# Fitting a minibinder to a DUF1353 protein

How can a small helical protein cover a surface where hydrophobic side chains lie beside charged residues and exposed loop backbone? Burying nonpolar groups is generally favorable, but polar groups that lose their water need new partners. This is the problem posed by a site on the target, a DUF1353 domain-containing protein from a Sphingomonadaceae bacterium.

Target sequence: MTALLIERGKIRILRPKQRRSDRRLPIRAVIDLIVIEYEHQGVRKRVTIAPGFWFDGISANWYLRFWLYLLGGRSKLEICTALHDLLCQSHIVSKAEADHAFNEIMLALKVWSPIRKVMFDAVSGSATRNNWPQPNLKASNLTAEGWPLFFDQCPIEAITAAG

Starting binder, 69 residues: MTKKERRLKNAKIYAKLAVKQAKKDIKKVAKIIKENPGKLSKKEIKDLIDDAIFWLEFYAQLLEELPKD

Here is the predicted structure of the unmutated complex.
Amino acid sequence: MTALLIERGKIRILRPKQRRSDRRLPIRAVIDLIVIEYEHQGVRKRVTIAPGFWFDGISANWYLRFWLYLLGGRSKLEICTALHDLLCQSHIVSKAEADHAFNEIMLALKVWSPIRKVMFDAVSGSATRNNWPQPNLKASNLTAEGWPLFFDQCPIEAITAAG
Amino acid sequence: MTKKERRLKNAKIYAKLAVKQAKKDIKKVAKIIKENPGKLSKKEIKDLIDDAIFWLEFYAQLLEELPKD
Repeated sequence: MTALLIERGKIRILRPKQRRSDRRLPIRAVIDLIVIEYEHQGVRKRVTIAPGFWFDGISANWYLRFWLYLLGGRSKLEICTALHDLLCQSHIVSKAEADHAFNEIMLALKVWSPIRKVMFDAVSGSATRNNWPQPNLKASNLTAEGWPLFFDQCPIEAITAAG
Repeated sequence: MTKKERRLKNAKIYAKLAVKQAKKDIKKVAKIIKENPGKLSKKEIKDLIDDAIFWLEFYAQLLEELPKD
């Protein structure tokens, strides 16, 4: 296992009363700092997910989401999907690296193996994240302008072994 | 820095960002409507306003969940 959960943090589901125009999934937000380390191709990185970062969670129909969260552990999968969404929207790392980190953190959190494989296969098969032409607005805000201001609070840093 | 001090610092940072973003969201809706006269249906305008109110409520709920003294 190459990933570690350094700070577990807290994630909450938020439910504004005002209806959205696009009837999206319940929105999850980080309300206490999460820190994760992972390794890809010999480079170890530390990712900080700051309070205020929001994301949709698992993108699937309600029936599949119910079973994935139940069998895989909702708390675990929320942390894992937060990491993956952040990495994908950053455009700092490749899709392959984001998917790798997703798999590694699921292993580190001991997500039940069949659920982990289903989740990993799902993100690996997605073509739309390989070449996002602009910042993905899904998890950032109503506008692309808001994301850059907040993203500075969620650094993705290469770390080196001492010496 | 203590865990409590770090959590309070992060809450203050987010509060400033949330207020700034809420202002930008409202200004963006106003700008879109102003720059597209006659091009937006009543539904499209309502959707823009509803979404801005949704995100305002989201930021408010998130602020209530952040650590406090």

All structures and binding effects here come from computation, and none has been checked by experiment. Each design makes replacements in the baseline, the best binder so far.

## Design 1: Asp25→Ile and Leu66→Gln

Problem: Binder Asp25, in helix 1, has no steady target contact, and the binder's loop residue Leu66 only grazes target Ile31 and Pro51. What follows from replacing them with isoleucine and glutamine?

Solution: Predicted affinity falls, and the baseline stays. No reliable pose emerges, and the sparse original contacts do not explain the loss.

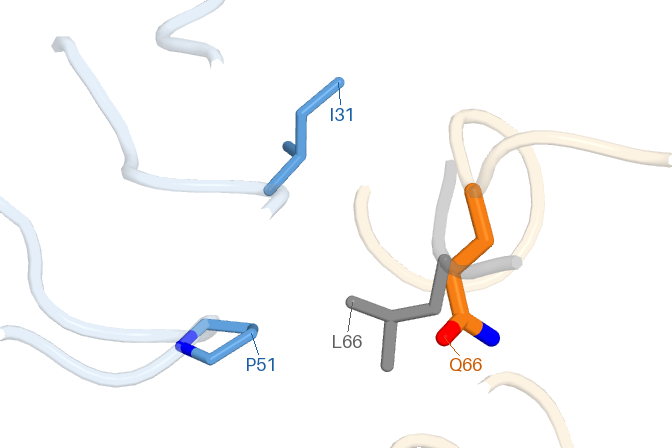
Leu66→Gln, with the old side chain gray, the new one orange, and target Ile31 and Pro51 blue. In every panel, a dashed line is a polar contact in that particular model; the discussion ignores those that don't recur across predictions.

## Design 2: Asn10→Ile and Phe54→Leu

Problem: Binder Asn10, in helix 1, touches target Pro51. Binder Phe54, in helix 2, lies against target Pro16, Gln18, Arg20 and Ile27. How do isoleucine and leucine compare?

Solution: The pair is predicted to diminish binding greatly and is dropped. The pose is uncertain. Leucine may cover the target loop less well than a ring, though either replacement could contribute.

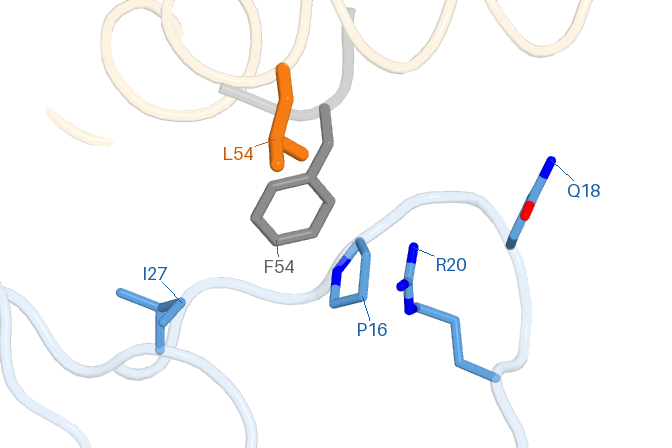
Phe54→Leu beside target Pro16, Gln18, Arg20 and Ile27.

## Design 3: Gln21→Thr

Problem: Gln21, in binder helix 1, rests on target Asn141. What does the shorter threonine do?

Solution: Predicted affinity is essentially unchanged, so the baseline keeps glutamine. Threonine scarcely reaches target Asn141, suggesting that this contact is worth little.

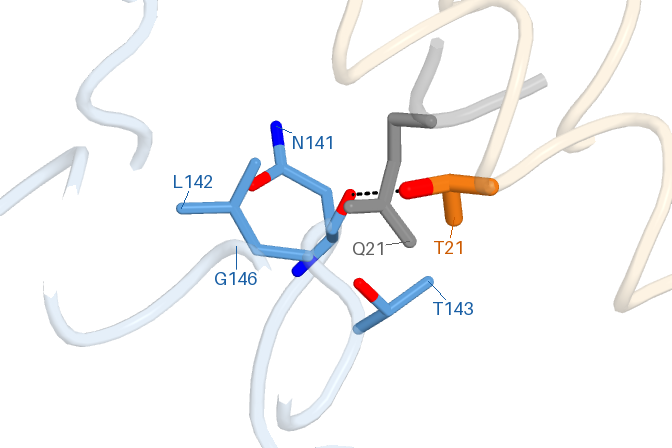
Gln21→Thr near target Asn141, Leu142, Thr143 and Gly146.

## Design 4: Leu62→Ala

Problem: Leu62, in binder helix 2, meets target Leu14, Ala29 and Gly52. What happens when its side chain shrinks to a methyl group?

Solution: Predicted affinity falls sharply, and leucine stays. The binder cannot be placed confidently, but alanine probably leaves this nonpolar patch underfilled.

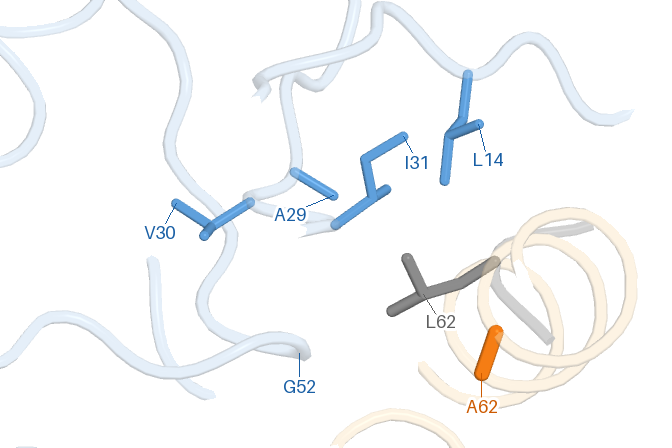
Leu62→Ala, laid onto the baseline pose, with target Leu14, Ala29 and Gly52.

## Design 5: Tyr59→Ser

Problem: Tyr59, in binder helix 2, just brushes target Asn141. How does serine fare there?

Solution: It is predicted to diminish binding and is not kept. Serine makes no lasting target contact. Binder Leu17 moves from target Leu149 to Gly146, binder Glu57 loses its packing against target Gln18, and binder Glu65 gains packing against target Arg12. The ring may therefore help position other parts of the interface.

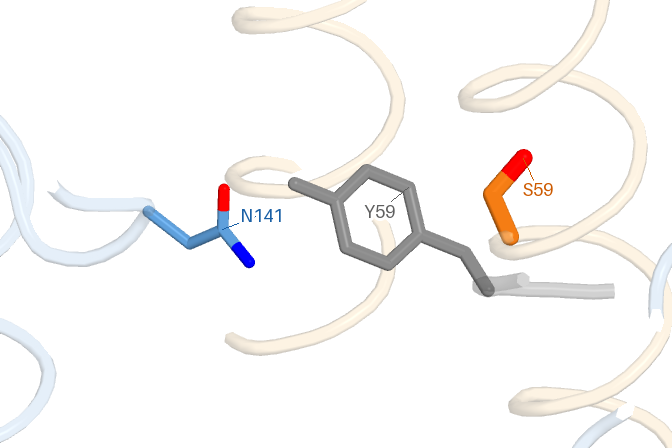
Tyr59→Ser beside target Asn141.

## Design 6: Asp51→Phe and Phe54→Ile

Problem: Asp51, in binder helix 2, hydrogen-bonds to the side chain and backbone of target Ser21. Binder Phe54 covers target Pro16, Gln18, Arg20 and Ile27. What if they become phenylalanine and isoleucine?

Solution: Predicted affinity falls steeply, and neither is retained. With no dependable pose, lost hydrogen bonds and lost ring packing are both plausible causes.

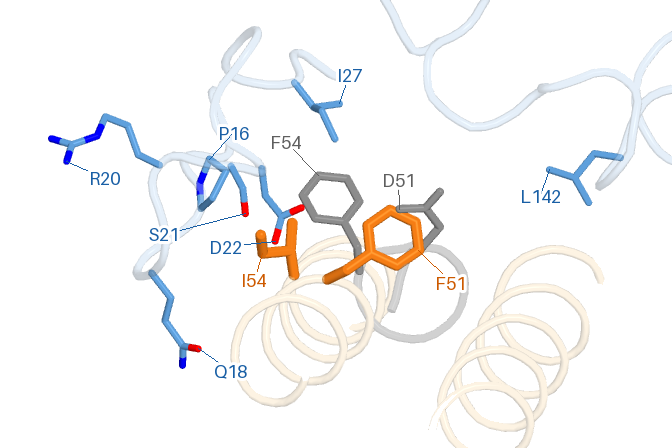
Asp51→Phe and Phe54→Ile with target Pro16, Gln18, Arg20, Ser21 and Ile27.

## Design 7: Trp55→Pro

Problem: Trp55, in binder helix 2, contacts target Ile27, Trp54 and Leu142. What is the effect of proline?

Solution: Proline is predicted to diminish binding severely, so tryptophan remains. No convincing complex results. Proline removes a broad hydrophobic surface and lacks the backbone NH used in helical hydrogen bonding, so both packing and helix shape may suffer.

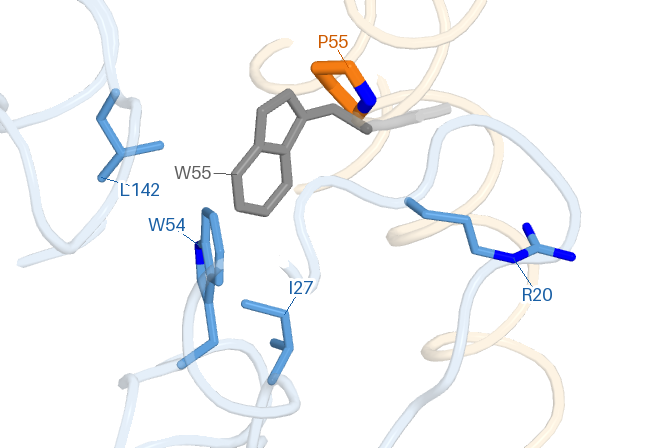
Trp55→Pro near target Arg20, Ile27, Trp54 and Leu142.

## Design 8: Phe58→Leu and Leu62→Asn

Problem: Phe58, in binder helix 2, sits against target Leu14, Ile27 and Trp54. One turn along, binder Leu62 meets target Leu14, Ala29 and Gly52. How do leucine and asparagine perform?

Solution: A large fall in predicted affinity leaves the baseline in place. The new contacts are unresolved. Burying a polar amide on a nonpolar patch is probably costly, and losing the ring may add to that cost.

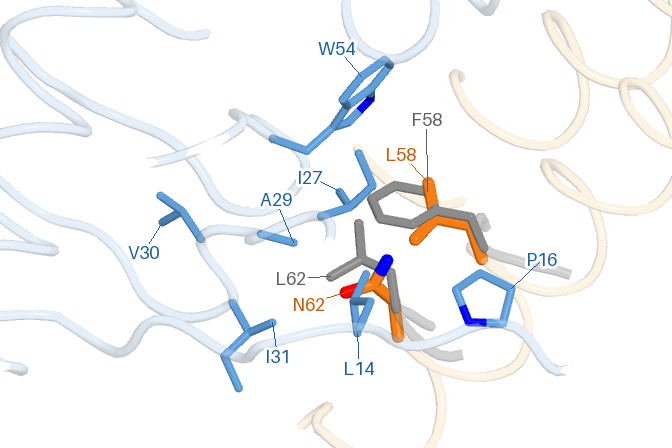
Phe58→Leu and Leu62→Asn with target Leu14, Ile27, Ala29 and Trp54.

## Design 9: Phe54→Ile

Problem: Binder Phe54 spans target Pro16, Gln18, Arg20 and Ile27. What does isoleucine do as the sole replacement?

Solution: Predicted affinity falls sharply, and phenylalanine stays. Although the pose is uncertain, this replacement alone is enough for a loss like that of design 6. The loop seems to favor a flat ring over a branched hydrophobic group.

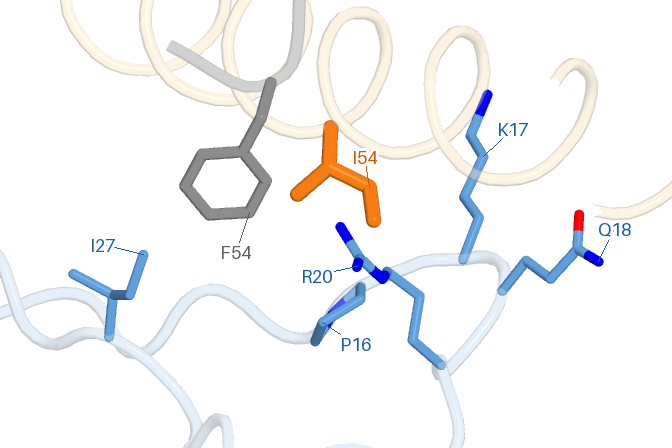
Phe54→Ile among target Pro16, Lys17, Gln18, Arg20 and Ile27.

## Design 10: Leu62→Lys

Problem: Binder Leu62 faces target Leu14, Ala29 and Gly52. What follows when it becomes a longer, positively charged lysine?

Solution: Lysine is predicted to diminish binding greatly and is discarded. There is no trustworthy pose, but these target residues offer no countercharge, so stripping water from lysine is likely expensive.

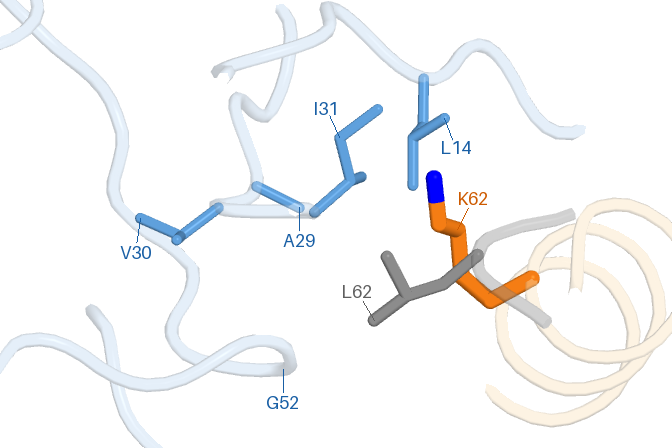
Leu62→Lys, laid onto the baseline pose, with target Leu14, Ala29 and Gly52.

## Design 11: Asp50→Ser and Glu65→Lys

Problem: In helix 2, binder Asp50 touches and hydrogen-bonds to target Gln18. Binder Glu65 forms a salt bridge with target Arg12 and rests on target Ile31. What do serine and lysine bring?

Solution: Predicted affinity falls, so both acids stay. The binder's placement is unclear. Lysine may repel target Arg12, and serine may miss target Gln18, but their effects cannot be separated.

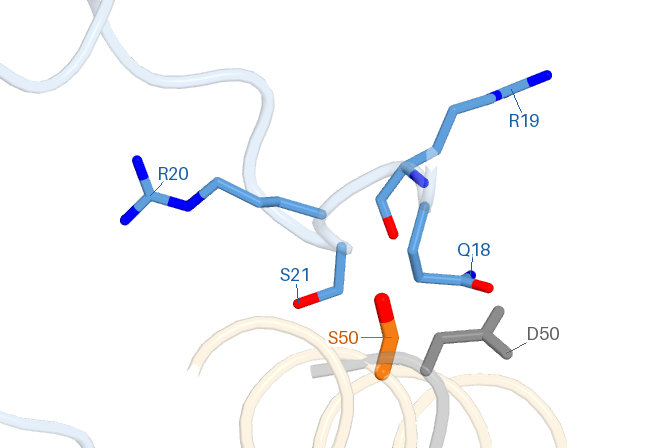
Asp50→Ser, laid onto the baseline pose, with target Gln18, Arg19, Arg20 and Ser21.

## Design 12: Tyr14→Gln and Leu62→Arg

Problem: Tyr14, in binder helix 1, touches target Gly52, while binder Leu62 contacts target Leu14, Ala29 and Gly52. How do glutamine and arginine fare?

Solution: Together they are predicted to diminish binding strongly, and the baseline holds. No clear pose is found. Arginine probably faces the same burial penalty as lysine, while glutamine's share is unknown.

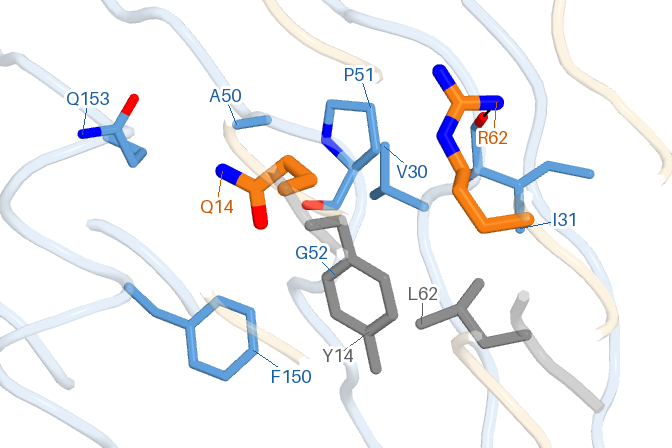
Tyr14→Gln and Leu62→Arg near target Ile31, Pro51, Gly52 and Phe150.

## Design 13: Leu62→Phe

Problem: Binder Leu62 occupies the patch formed by target Leu14, Ala29 and Gly52. What happens with a larger, aromatic side chain?

Solution: Predicted affinity rises, and this design becomes the baseline. The pose shifts, placing the ring against target Ile31, Pro51 and Gly52. Binder Tyr14 leaves target Gly52 for Ala50 and Gln153, and binder Leu17 takes over from binder Ile13 in touching target Gln153. Binder Asp47 loses target Ser21. The gain may reflect both the ring's nonpolar packing and the resettling of helix 1.

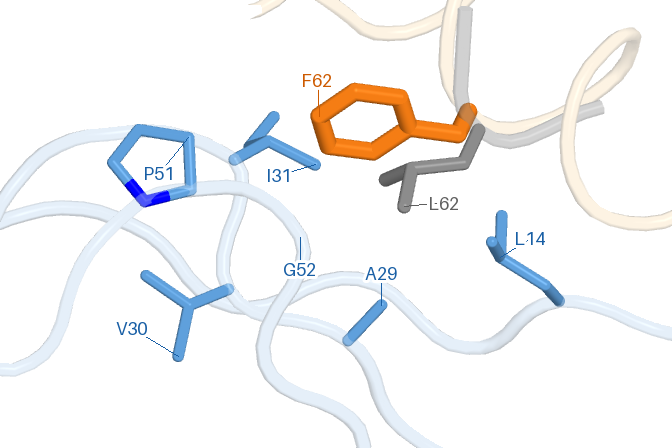
Leu62→Phe with target Leu14, Ala29, Ile31, Pro51 and Gly52.

## Design 14: Phe58→Val

Problem: In the new baseline, binder Phe58 contacts target Leu14, Pro16, Ala29 and Trp54. How does valine compare?

Solution: Valine is predicted to diminish binding and is not adopted. It touches target Pro16 and Ile27, and the lost reach to target Leu14, Ala29 and Trp54 probably matters. Among other changes, binder Glu57 loses a salt bridge to target Arg19, while binder Asp50 regains its hydrogen bond to target Gln18.

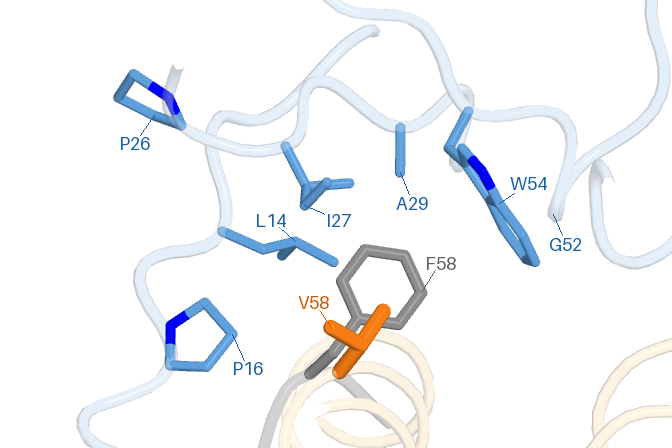
Phe58→Val among target Leu14, Pro16, Ile27, Ala29 and Trp54.

## Design 15: Phe58→Thr and Gln61→Met

Problem: Binder Phe58 covers target Leu14, Pro16, Ala29 and Trp54. Its helix 2 neighbor Gln61 touches target Leu14 and Arg15, hydrogen-bonding to the latter's backbone. What do threonine and methionine do?

Solution: Predicted affinity falls steeply, and both are dropped. The modeled arrangement is unreliable. Threonine offers less nonpolar surface, and methionine's side chain cannot reproduce the amide's hydrogen bonding, so both may contribute.

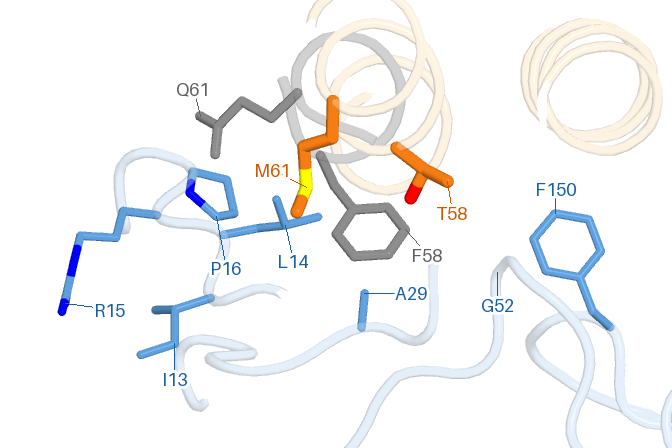
Phe58→Thr and Gln61→Met, laid onto the baseline pose, with target Leu14, Arg15, Pro16 and Ala29.

## Design 16: Asp51→Phe and Gln61→Asn

Problem: Binder Asp51 now forms a salt bridge with target Arg23. Binder Gln61 lies against target Leu14 and Arg15, with a hydrogen bond to the latter's backbone. What if they become phenylalanine and asparagine?

Solution: The pair is predicted to diminish binding greatly, leaving the baseline unchanged. No firm pose emerges. Phenylalanine cannot form the salt bridge, and the shorter amide may not reach the target backbone; either could explain the loss.

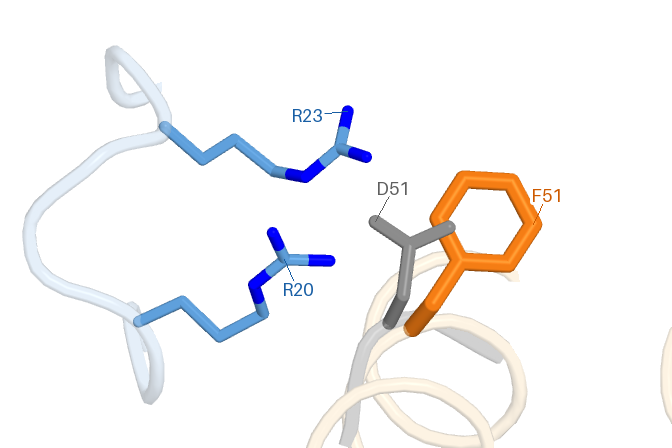
Asp51→Phe, laid onto the baseline pose, with target Arg20 and Arg23.

## Design 17: Asp47→Asn and Phe62→Ile

Problem: Asp47, in binder helix 2, touches target Arg20, and binder Phe62 lies on target Ile31, Pro51 and Gly52. How do a neutral asparagine and a branched isoleucine perform?

Solution: Predicted affinity rises sharply, and both replacements enter the baseline. The pose shifts again, with asparagine touching target Ser21 and isoleucine settling on target Leu14 and Ala29. Binder Tyr14 trades target Ala50 and Gln153 for Gly52 and Phe150, binder Ala18 also reaches target Phe150, and binder Asp50 leaves target Arg19. Isoleucine may fill the patch while letting helix 1 sit more favorably, but neither replacement can be credited alone.

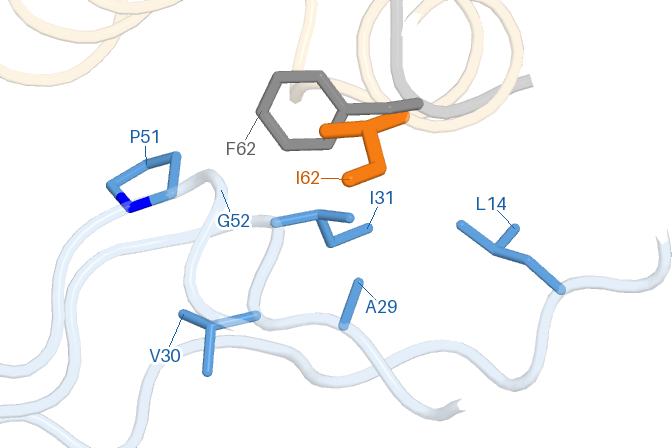
Phe62→Ile with target Leu14, Ala29, Ile31, Pro51 and Gly52.

## The resulting binder

Design 17 is the best overall. It differs from the start by Asp47→Asn and Leu62→Ile, with much higher predicted affinity and a confidently modeled interface.

Final sequence: MTKKERRLKNAKIYAKLAVKQAKKDIKKVAKIIKENPGKLSKKEIKNLIDDAIFWLEFYAQILEELPKD

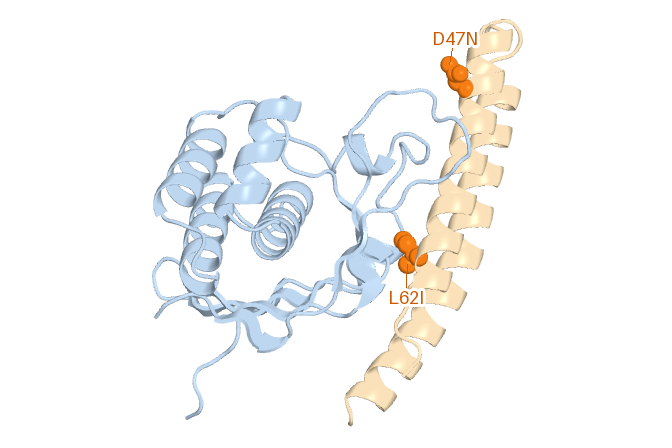
The final complex, with the target pale blue, the binder pale orange, and the Asp47→Asn and Leu62→Ile side chains as orange spheres.

## What this target wants from a binder

The predictions favor a hydrophobic stripe along binder helix 2. The binder's aromatic Phe54, Trp55 and Phe58 together cover target Leu14, Pro16, Ile27, Ala29 and Trp54. Binder position 62 suits a substantial nonpolar side chain: phenylalanine outperforms leucine, and isoleucine paired with binder Asn47 does best.

Polar partners border that stripe. Binder Asp50, Asp51, Glu57 and Gln61 hydrogen-bond to the target loop between Arg15 and Ser21, while binder Arg6, Arg7 and Glu65 pair with target Glu7, Asp32 and Arg12, respectively. On helix 1, binder Tyr14, Leu17, Ala18 and Gln21 gather around target Phe150. The individual worth of these contacts is less certain.

The predictions argue against shrinking the binder's interface aromatics, including Tyr59, putting proline at position 55, or placing a tiny or charged side chain at position 62. Paired replacements also suggest keeping the polar residues that match the target's charges and exposed backbone.